Fitting a Helical Minibinder to an HU Protein

A surface that mixes oily and charged side chains poses a double problem: a binder must shield the hydrocarbon from water without stranding a charge. The site considered here is such a surface, with leucine, isoleucine and phenylalanine lying close to aspartate and glutamate. It belongs to an HU family DNA-binding protein from Sulfobacillus thermosulfidooxidans.

The target sequence is: MYKSDLIRQISDDTLFTLKDTQEIVEAFLNTVTTALAAGEPIHLIGFGTFTTKTLSGRTVRLPDGRSLVLSARTRPVFRPSKSLCAMVDHRG

The starting binder, of 65 residues, is: MSKEAKKLKKLLLKALKREMKRAKKEGASEELKERAKRFVSTIMGMLQPNDEEFKEEVDKIMKEN

Predicted starting complex, target first:
Amino acid sequence: MYKSDLIRQISDDTLFTLKDTQEIVEAFLNTVTTALAAGEPIHLIGFGTFTTKTLSGRTVRLPDGRSLVLSARTRPVFRPSKSLCAMVDHRG
Amino acid sequence: MSKEAKKLKKLLLKALKREMKRAKKEGASEELKERAKRFVSTIMGMLQPNDEEFKEEVDKIMKEN
């Protein structure tokens, strides 16, 4: 299922037009993106939490004996709620 | 986060108001109107579950249509 399929399904299940549904979905995703870029977690009650994790930098040795320095990185992480996990398990 | 959440809240209310006016004009079923209300309320409830202003604005929109 792609984003366009999700938008269409929501539009079909509600009165919202495809245009309004797309605007709402994109605004939601942008809200999540902007918050995570600012280092702020988003708690979605009943669904899960979007947060970030910092991966430590390291130095790796190349086969030719040179060293490569990999800088520390921050990446987004999703931690599903217990209720979401339970619903997924019950589909079974 | 409150800045982006305020933008989303405003968009949700504006979209709901537009669709409810359209639904009244077209004679949409009460079930379809309730699905639209539930959609915006669910999104907002996940982000800010105790926003009384949002709840009041939604109720106002539903009563007018």

Every structure and verdict that follows comes from computation, and none from measurement. At the outset, the binder's first helix lies along the target helix bearing D20, E23, I24, A27 and F28. Its second helix reaches from the target's T14, L15 and F16 to L44 and I45. Each candidate is built from the best design so far and compared with it.

The first candidate carries L8->Y and L16->E, both in the first helix. Binder L8 rests on target A27 and F28, while L16 only grazes target F16. The pair is predicted to loosen the grip greatly, and no reliable pose emerges. Tyrosine may be too bulky, or glutamate poorly suited to a phenyl neighbor, but the two effects cannot be separated.

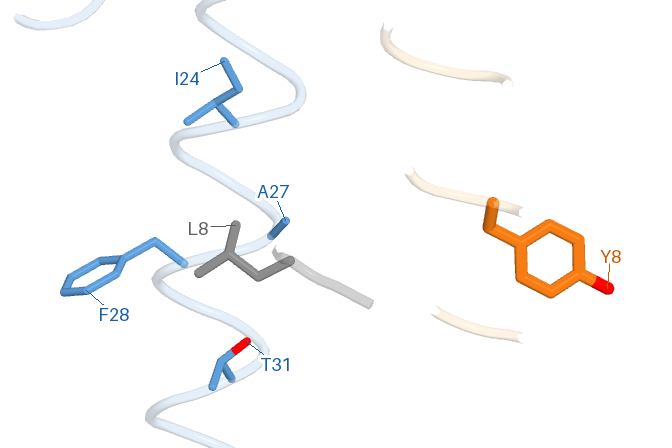
L8->Y, laid onto the earlier pose near target I24, A27, F28 and T31, with the old side chain gray, the new one orange and target residues blue. The close-ups each come from a single predicted structure, whose polar contacts are dashed; the text follows the consensus of the predictions, so the two can differ.

Next comes I43->M in the second helix, where the isoleucine just reaches target I24 and F28. The calculations indicate that this substitution is about neutral toward complex formation, so it is not kept. Methionine packs against both residues, and binder R22 gains a hydrogen bond to the backbone of target L15. The contacts do not explain why no benefit follows.

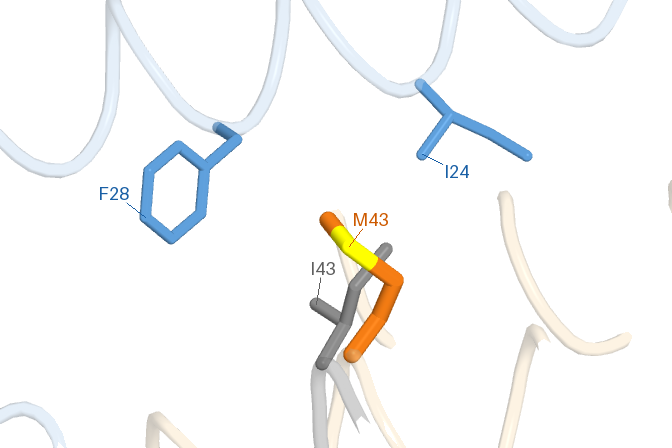
I43->M beside target I24 and F28.

Another candidate combines F39->M with I43->V. In the second helix, F39 lies against target I10, T14, F16 and I24, a much broader contact than that of I43. Of the two designs, the better predicted binder is the starting one. The variant has no dependable pose. Both side chains shrink, which may leave the hydrophobic surface underfilled.

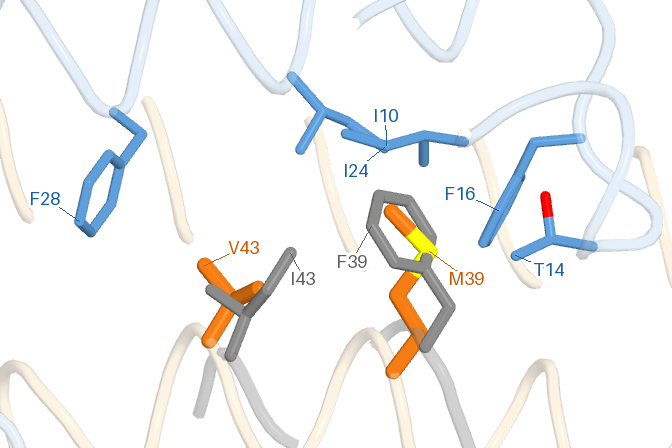
F39->M and I43->V among target I10, T14, F16, I24 and F28.

The substitutions M1->R and K33->W alter the binder's amino terminus and second helix, which brush target E40 and L15, respectively. The modelled grip is thereby weakened. Arginine forms no salt bridge with E40, although W33 and binder A23 now pack on target L15, and binder E19 hydrogen-bonds to target T17. These added contacts leave the decline unexplained.

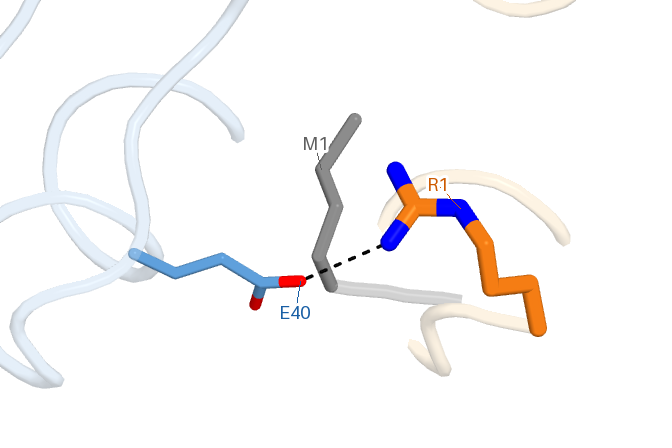
M1->R near target E40, with the old binder laid onto the new pose.

Now L16->E is paired with F39->N, changing the binder's light contact with target F16 and its broad one around I10 and T14. The calculations strongly disfavor this complex and settle on no trustworthy pose. Replacing two hydrophobic side chains with polar ones probably sacrifices burial, though the share of each is unknown.

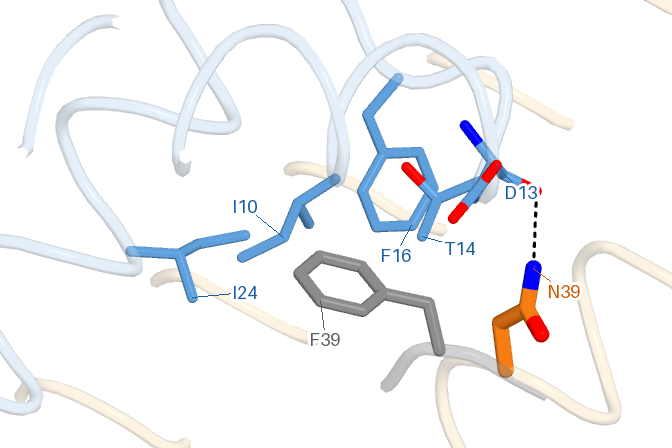
F39->N near target I10, D13, T14, F16 and I24.

The following candidate has L8->N and L16->I, replacing the leucines that face target A27 and F28 and the edge of F16. The starting design is by far the better predicted binder, and the variant's placement is uncertain. Since isoleucine preserves the oily character of position 16, suspicion falls on putting an amide against F28, but this remains an inference.

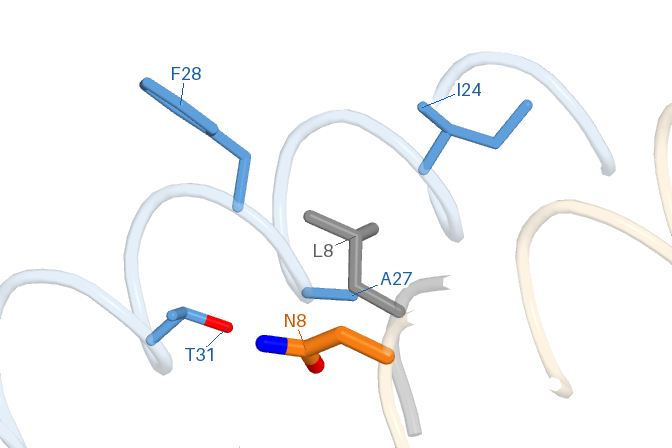
L8->N, laid onto the earlier pose near target I24, A27, F28 and T31.

In the first helix, A15->N enlarges a small side chain that touches target F16 and D20. The predicted grip stays much as it was, and alanine is retained. Asparagine contacts D20 and I24 but leaves F16, while binder E19 gains a hydrogen bond to target T17. There seems to be room here, although a polar group makes no profit from it.

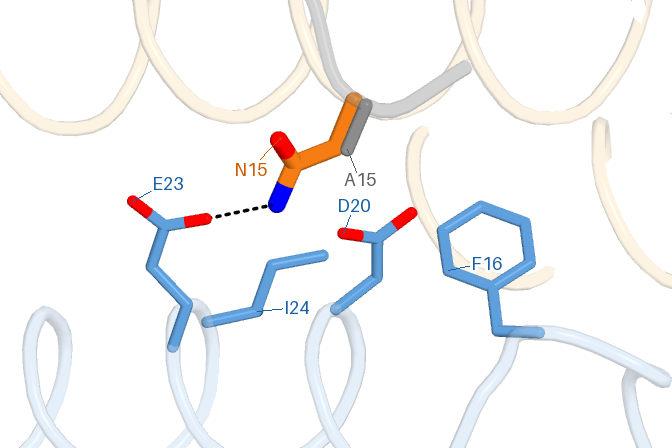
A15->N near target F16, D20, E23 and I24.

The pair L11->Q and R35->M involves both long helices. Binder L11 packs on target E23 and I24, and R35 skims D13 and T14. The calculations indicate that the pair disfavors complex formation, and they give no reliable pose. Glutamine may cover I24 poorly, or the positive charge near D13 may be missed.

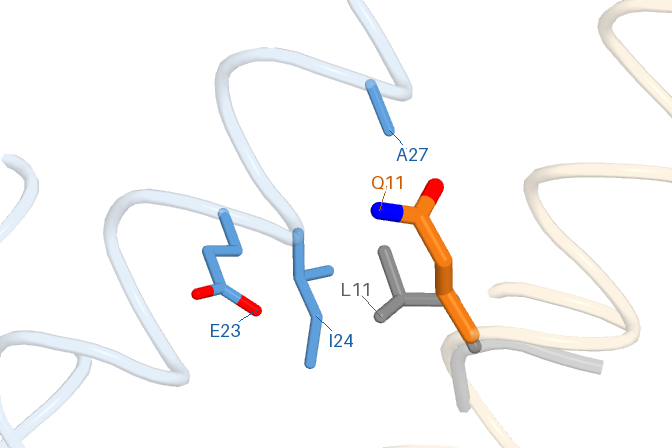
L11->Q near target E23, I24 and A27.

A further candidate joins R35->Y to M46->L. Besides the arginine near target D13, this replaces a second-helix methionine that packs on target L44 and shares a backbone hydrogen bond with I45. The better predicted binder is the starting design, with the variant left in no convincing pose. Leucine has the same backbone groups as methionine, so side-chain shape or the lost charge at position 35 may be responsible.

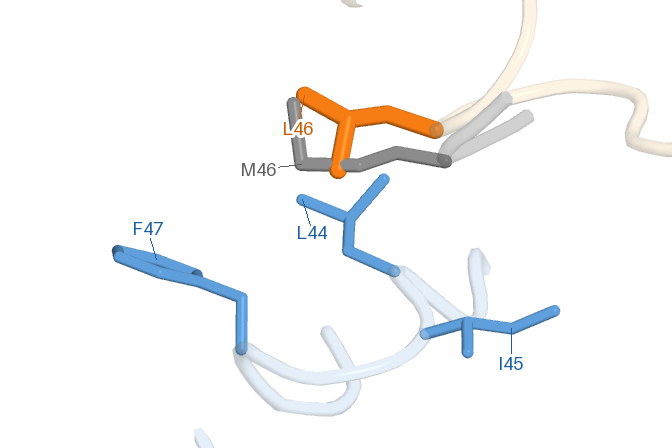
M46->L near target L44, I45 and F47.

The substitutions A15->L and E19->A lie one turn apart in the first helix. Binder A15 touches target F16 and D20. Binder E19 packs on F16 and hydrogen-bonds to the backbone of T17, with its charge close to that of D20. The predicted grip tightens, and this becomes the best design so far. The new leucine spans target F16, D20, E23 and I24, though binder L11 leaves I24. A19 keeps the F16 contact, and binder R22 bonds to the backbone of target L15. Added hydrophobic burial and relief of charge repulsion are both plausible causes, and neither is tested alone.

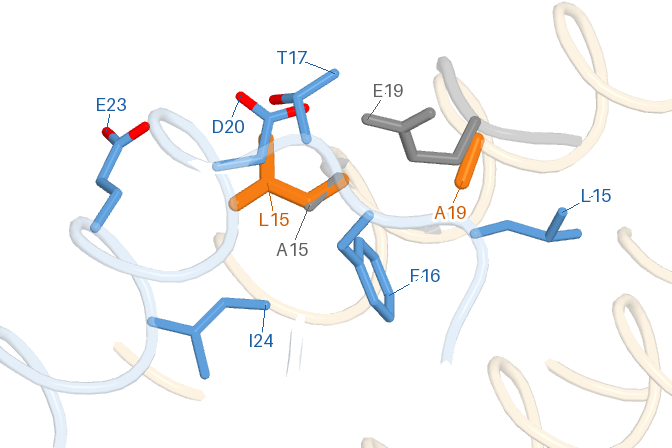
A15->L and E19->A near target L15, F16, T17, D20, E23 and I24.

On this new background, L32->E puts a charge into the second helix, where the leucine packs on target L15. The calculations find it roughly neutral toward binding, and it is set aside. Glutamate still touches target L15, binder A28 joins it, and binder R35 bonds to the backbone of target D13. The position is probably exposed enough for the carboxylate to stay in water.

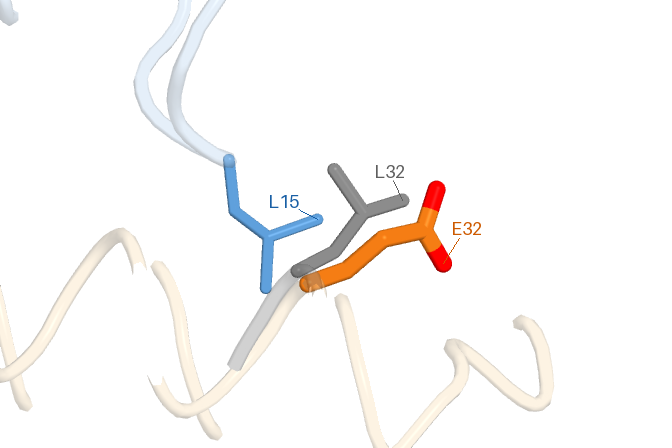
L32->E beside target L15.

The single substitution L16->H changes the first-helix leucine that grazes target F16. Of the two designs, the better predicted binder is the variant, which becomes the best design so far. Histidine packs on F16, perhaps because its flat ring suits a phenyl neighbor. Binder L8, L11 and L12 gain contacts with target T31, I24 and F16, respectively, while binder E4, L15 and L32 each lose one. The benefit may therefore come partly from a resettling of the helix.

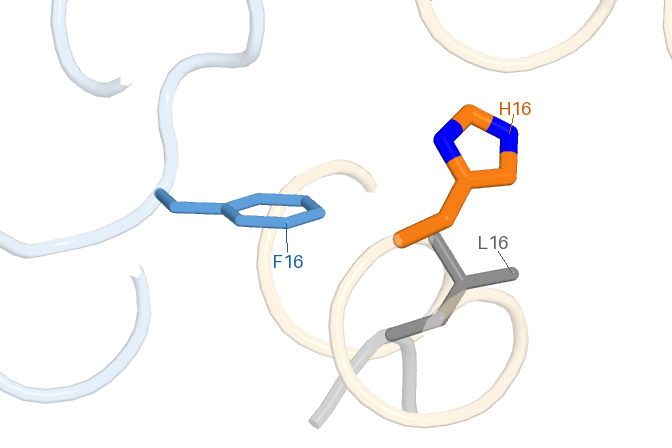
L16->H beside target F16.

The next candidate carries L32->F and A36->E in the second helix. Binder L32 now only brushes target L15, whereas A36 sits against target T14 and L15. The predicted grip is loosened severely, and no credible pose remains. Because position 32 has already tolerated one large chemical change, the likelier cause is a long, charged side chain crowding the space of A36, though phenylalanine may contribute.

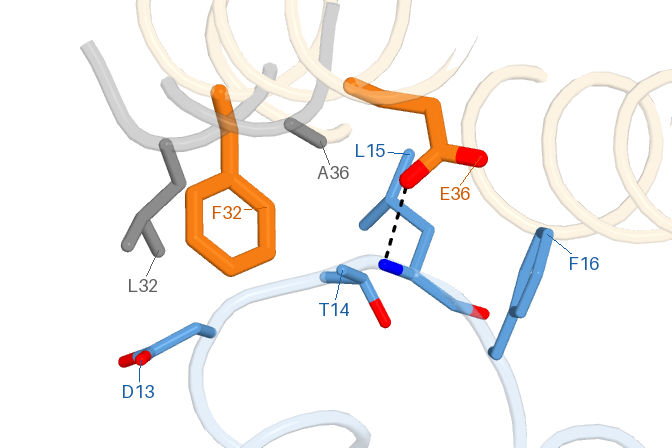
L32->F and A36->E near target D13, T14, L15 and F16.

In the loop after the second helix, Q48->F replaces a glutamine that lightly touches target I45. The calculations indicate that this disfavors complex formation. The ring finds no lasting partner, and binder V40 leaves target F16, although E4, L8 and L32 gain contacts. An exposed phenyl group presumably offers little in return for any disturbance of the loop.

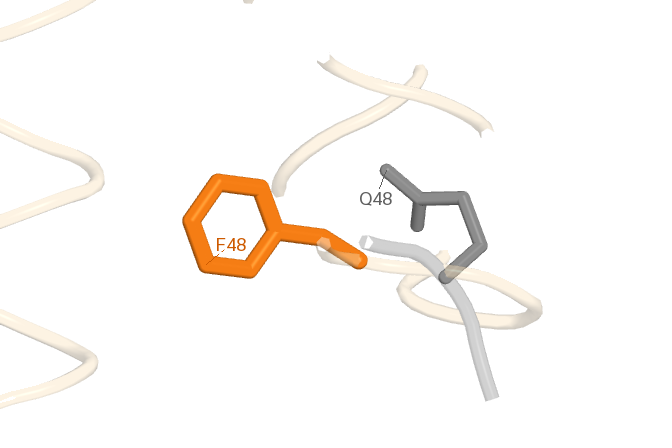
Q48->F, with no target residue close enough to be drawn.

Another candidate pairs K25->R with F39->W. Binder K25, in the first helix, has no persistent target contact, while F39 now lies against target I10, D13 and T14. The better predicted binder is the variant, and both substitutions are carried forward. Tryptophan touches the same three residues and R25 makes no stable contact, which suggests, without proving, that the larger ring covers this patch better. The gain comes even though binder H16 and V40 leave target F16, and M46 leaves L44.

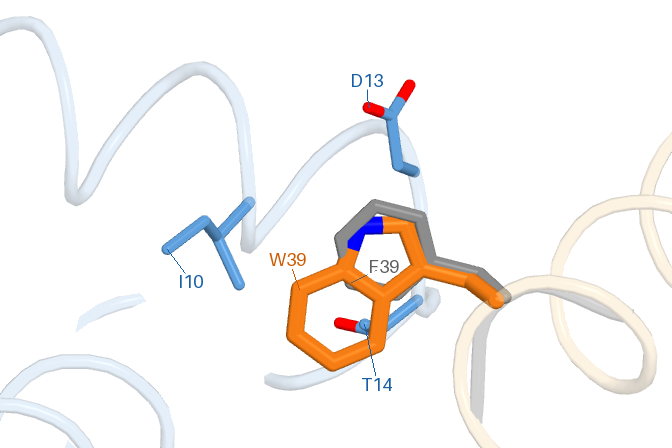
F39->W against target I10, D13 and T14.

At the end of the second helix, L47->N replaces a leucine in slight contact with target L44. The modelled grip is thereby greatly weakened. Asparagine hydrogen-bonds to the backbone of target P41 and H43 and packs on I42. Meanwhile binder M46 loses both its backbone bond to target I45 and its packing on F47, and W39 leaves D13. The new polar contacts appear to draw the binder into a poorer arrangement, which a few contacts gained elsewhere do not offset.

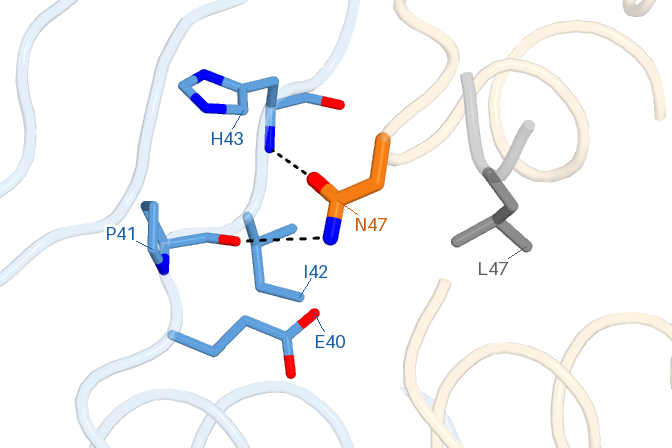
L47->N near target E40, P41, I42 and H43, with the old binder laid onto the new pose.

The substitution L32->M revisits the binder leucine at the fringe of target L15. The calculations rate it about neutral toward complex formation, so leucine stays. Methionine packs on target L15, but binder L12 leaves target I24 and binder F54 leaves I45. As with glutamate, touching the target from this peripheral position seems to count for little.

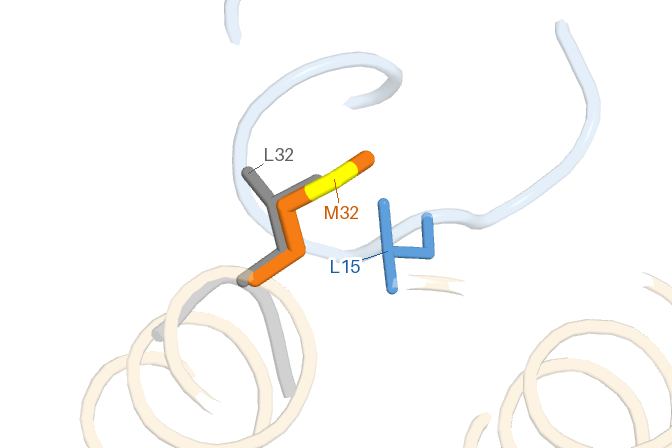
L32->M beside target L15.

The pair R18->K and M46->I conserves charge and hydrophobicity. Binder R18, in the first helix, forms a salt bridge with target D20, and M46 packs on target F47 while bonding to the backbone of I45. The better predicted binder remains the best design so far, with the variant plainly behind. Lysine preserves the salt bridge, but isoleucine moves to L44 and loses the backbone bond. Binder R35 and P49 gain contacts, while L12 and F54 lose them. A branched side chain at position 46 may fit poorly, although lysine cannot be cleared.

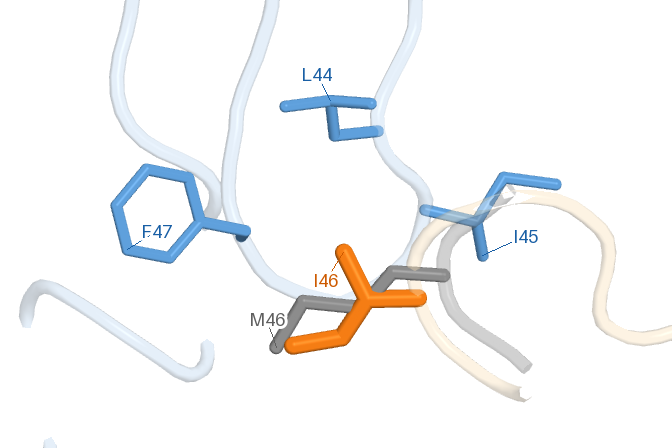
M46->I near target L44, I45 and F47.

The best design overall carries A15->L, L16->H, E19->A, K25->R and F39->W. It is predicted to bind far better than the starting design, and its interface is modelled with confidence.

Its sequence is: MSKEAKKLKKLLLKLHKRAMKRAKREGASEELKERAKRWVSTIMGMLQPNDEEFKEEVDKIMKEN

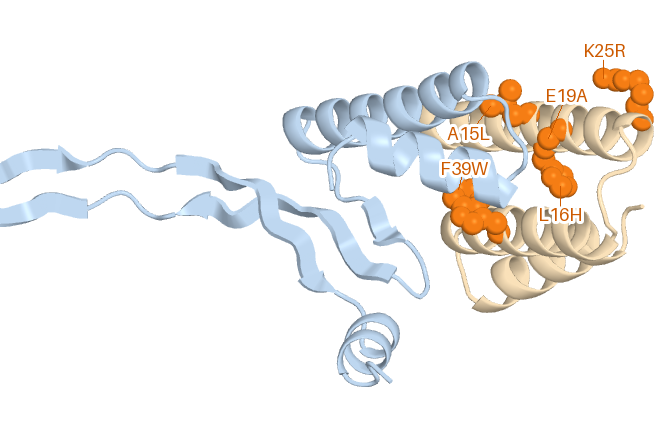
The final complex, with the target pale blue, the binder pale orange and the side chains that differ from the start shown as orange spheres.

The predictions favor a row of leucines at binder positions 8, 11, 12 and 15, covering target F16, I24, A27 and F28. Beside target D20, they favor the design with alanine at 19, while R18 supplies a salt bridge and R22 bonds to the backbone of target L15. Histidine is favored over leucine at 16, although its direct contact with target F16 does not persist. On the second helix, the preferred designs keep a small residue at 36 and a large aromatic ring at 39, over target I10, D13 and T14. Methionine at 46, leucine at 47 and F54 in the third helix accompany the favored arrangement around target I45 and F47.

The clearest things to avoid are asparagine at binder position 47 and phenylalanine at 48. Polar residues at 8, 11 or 39, glutamate at 16 or 36, and branched side chains at 46 also appear in weaker predicted binders, though always alongside a second substitution. Extra contact from positions 32 and 43 brings no clear reward. Overall, the predictions favor filling the target's hydrophobic surface, complementing D20 and preserving the backbone hydrogen bond to I45.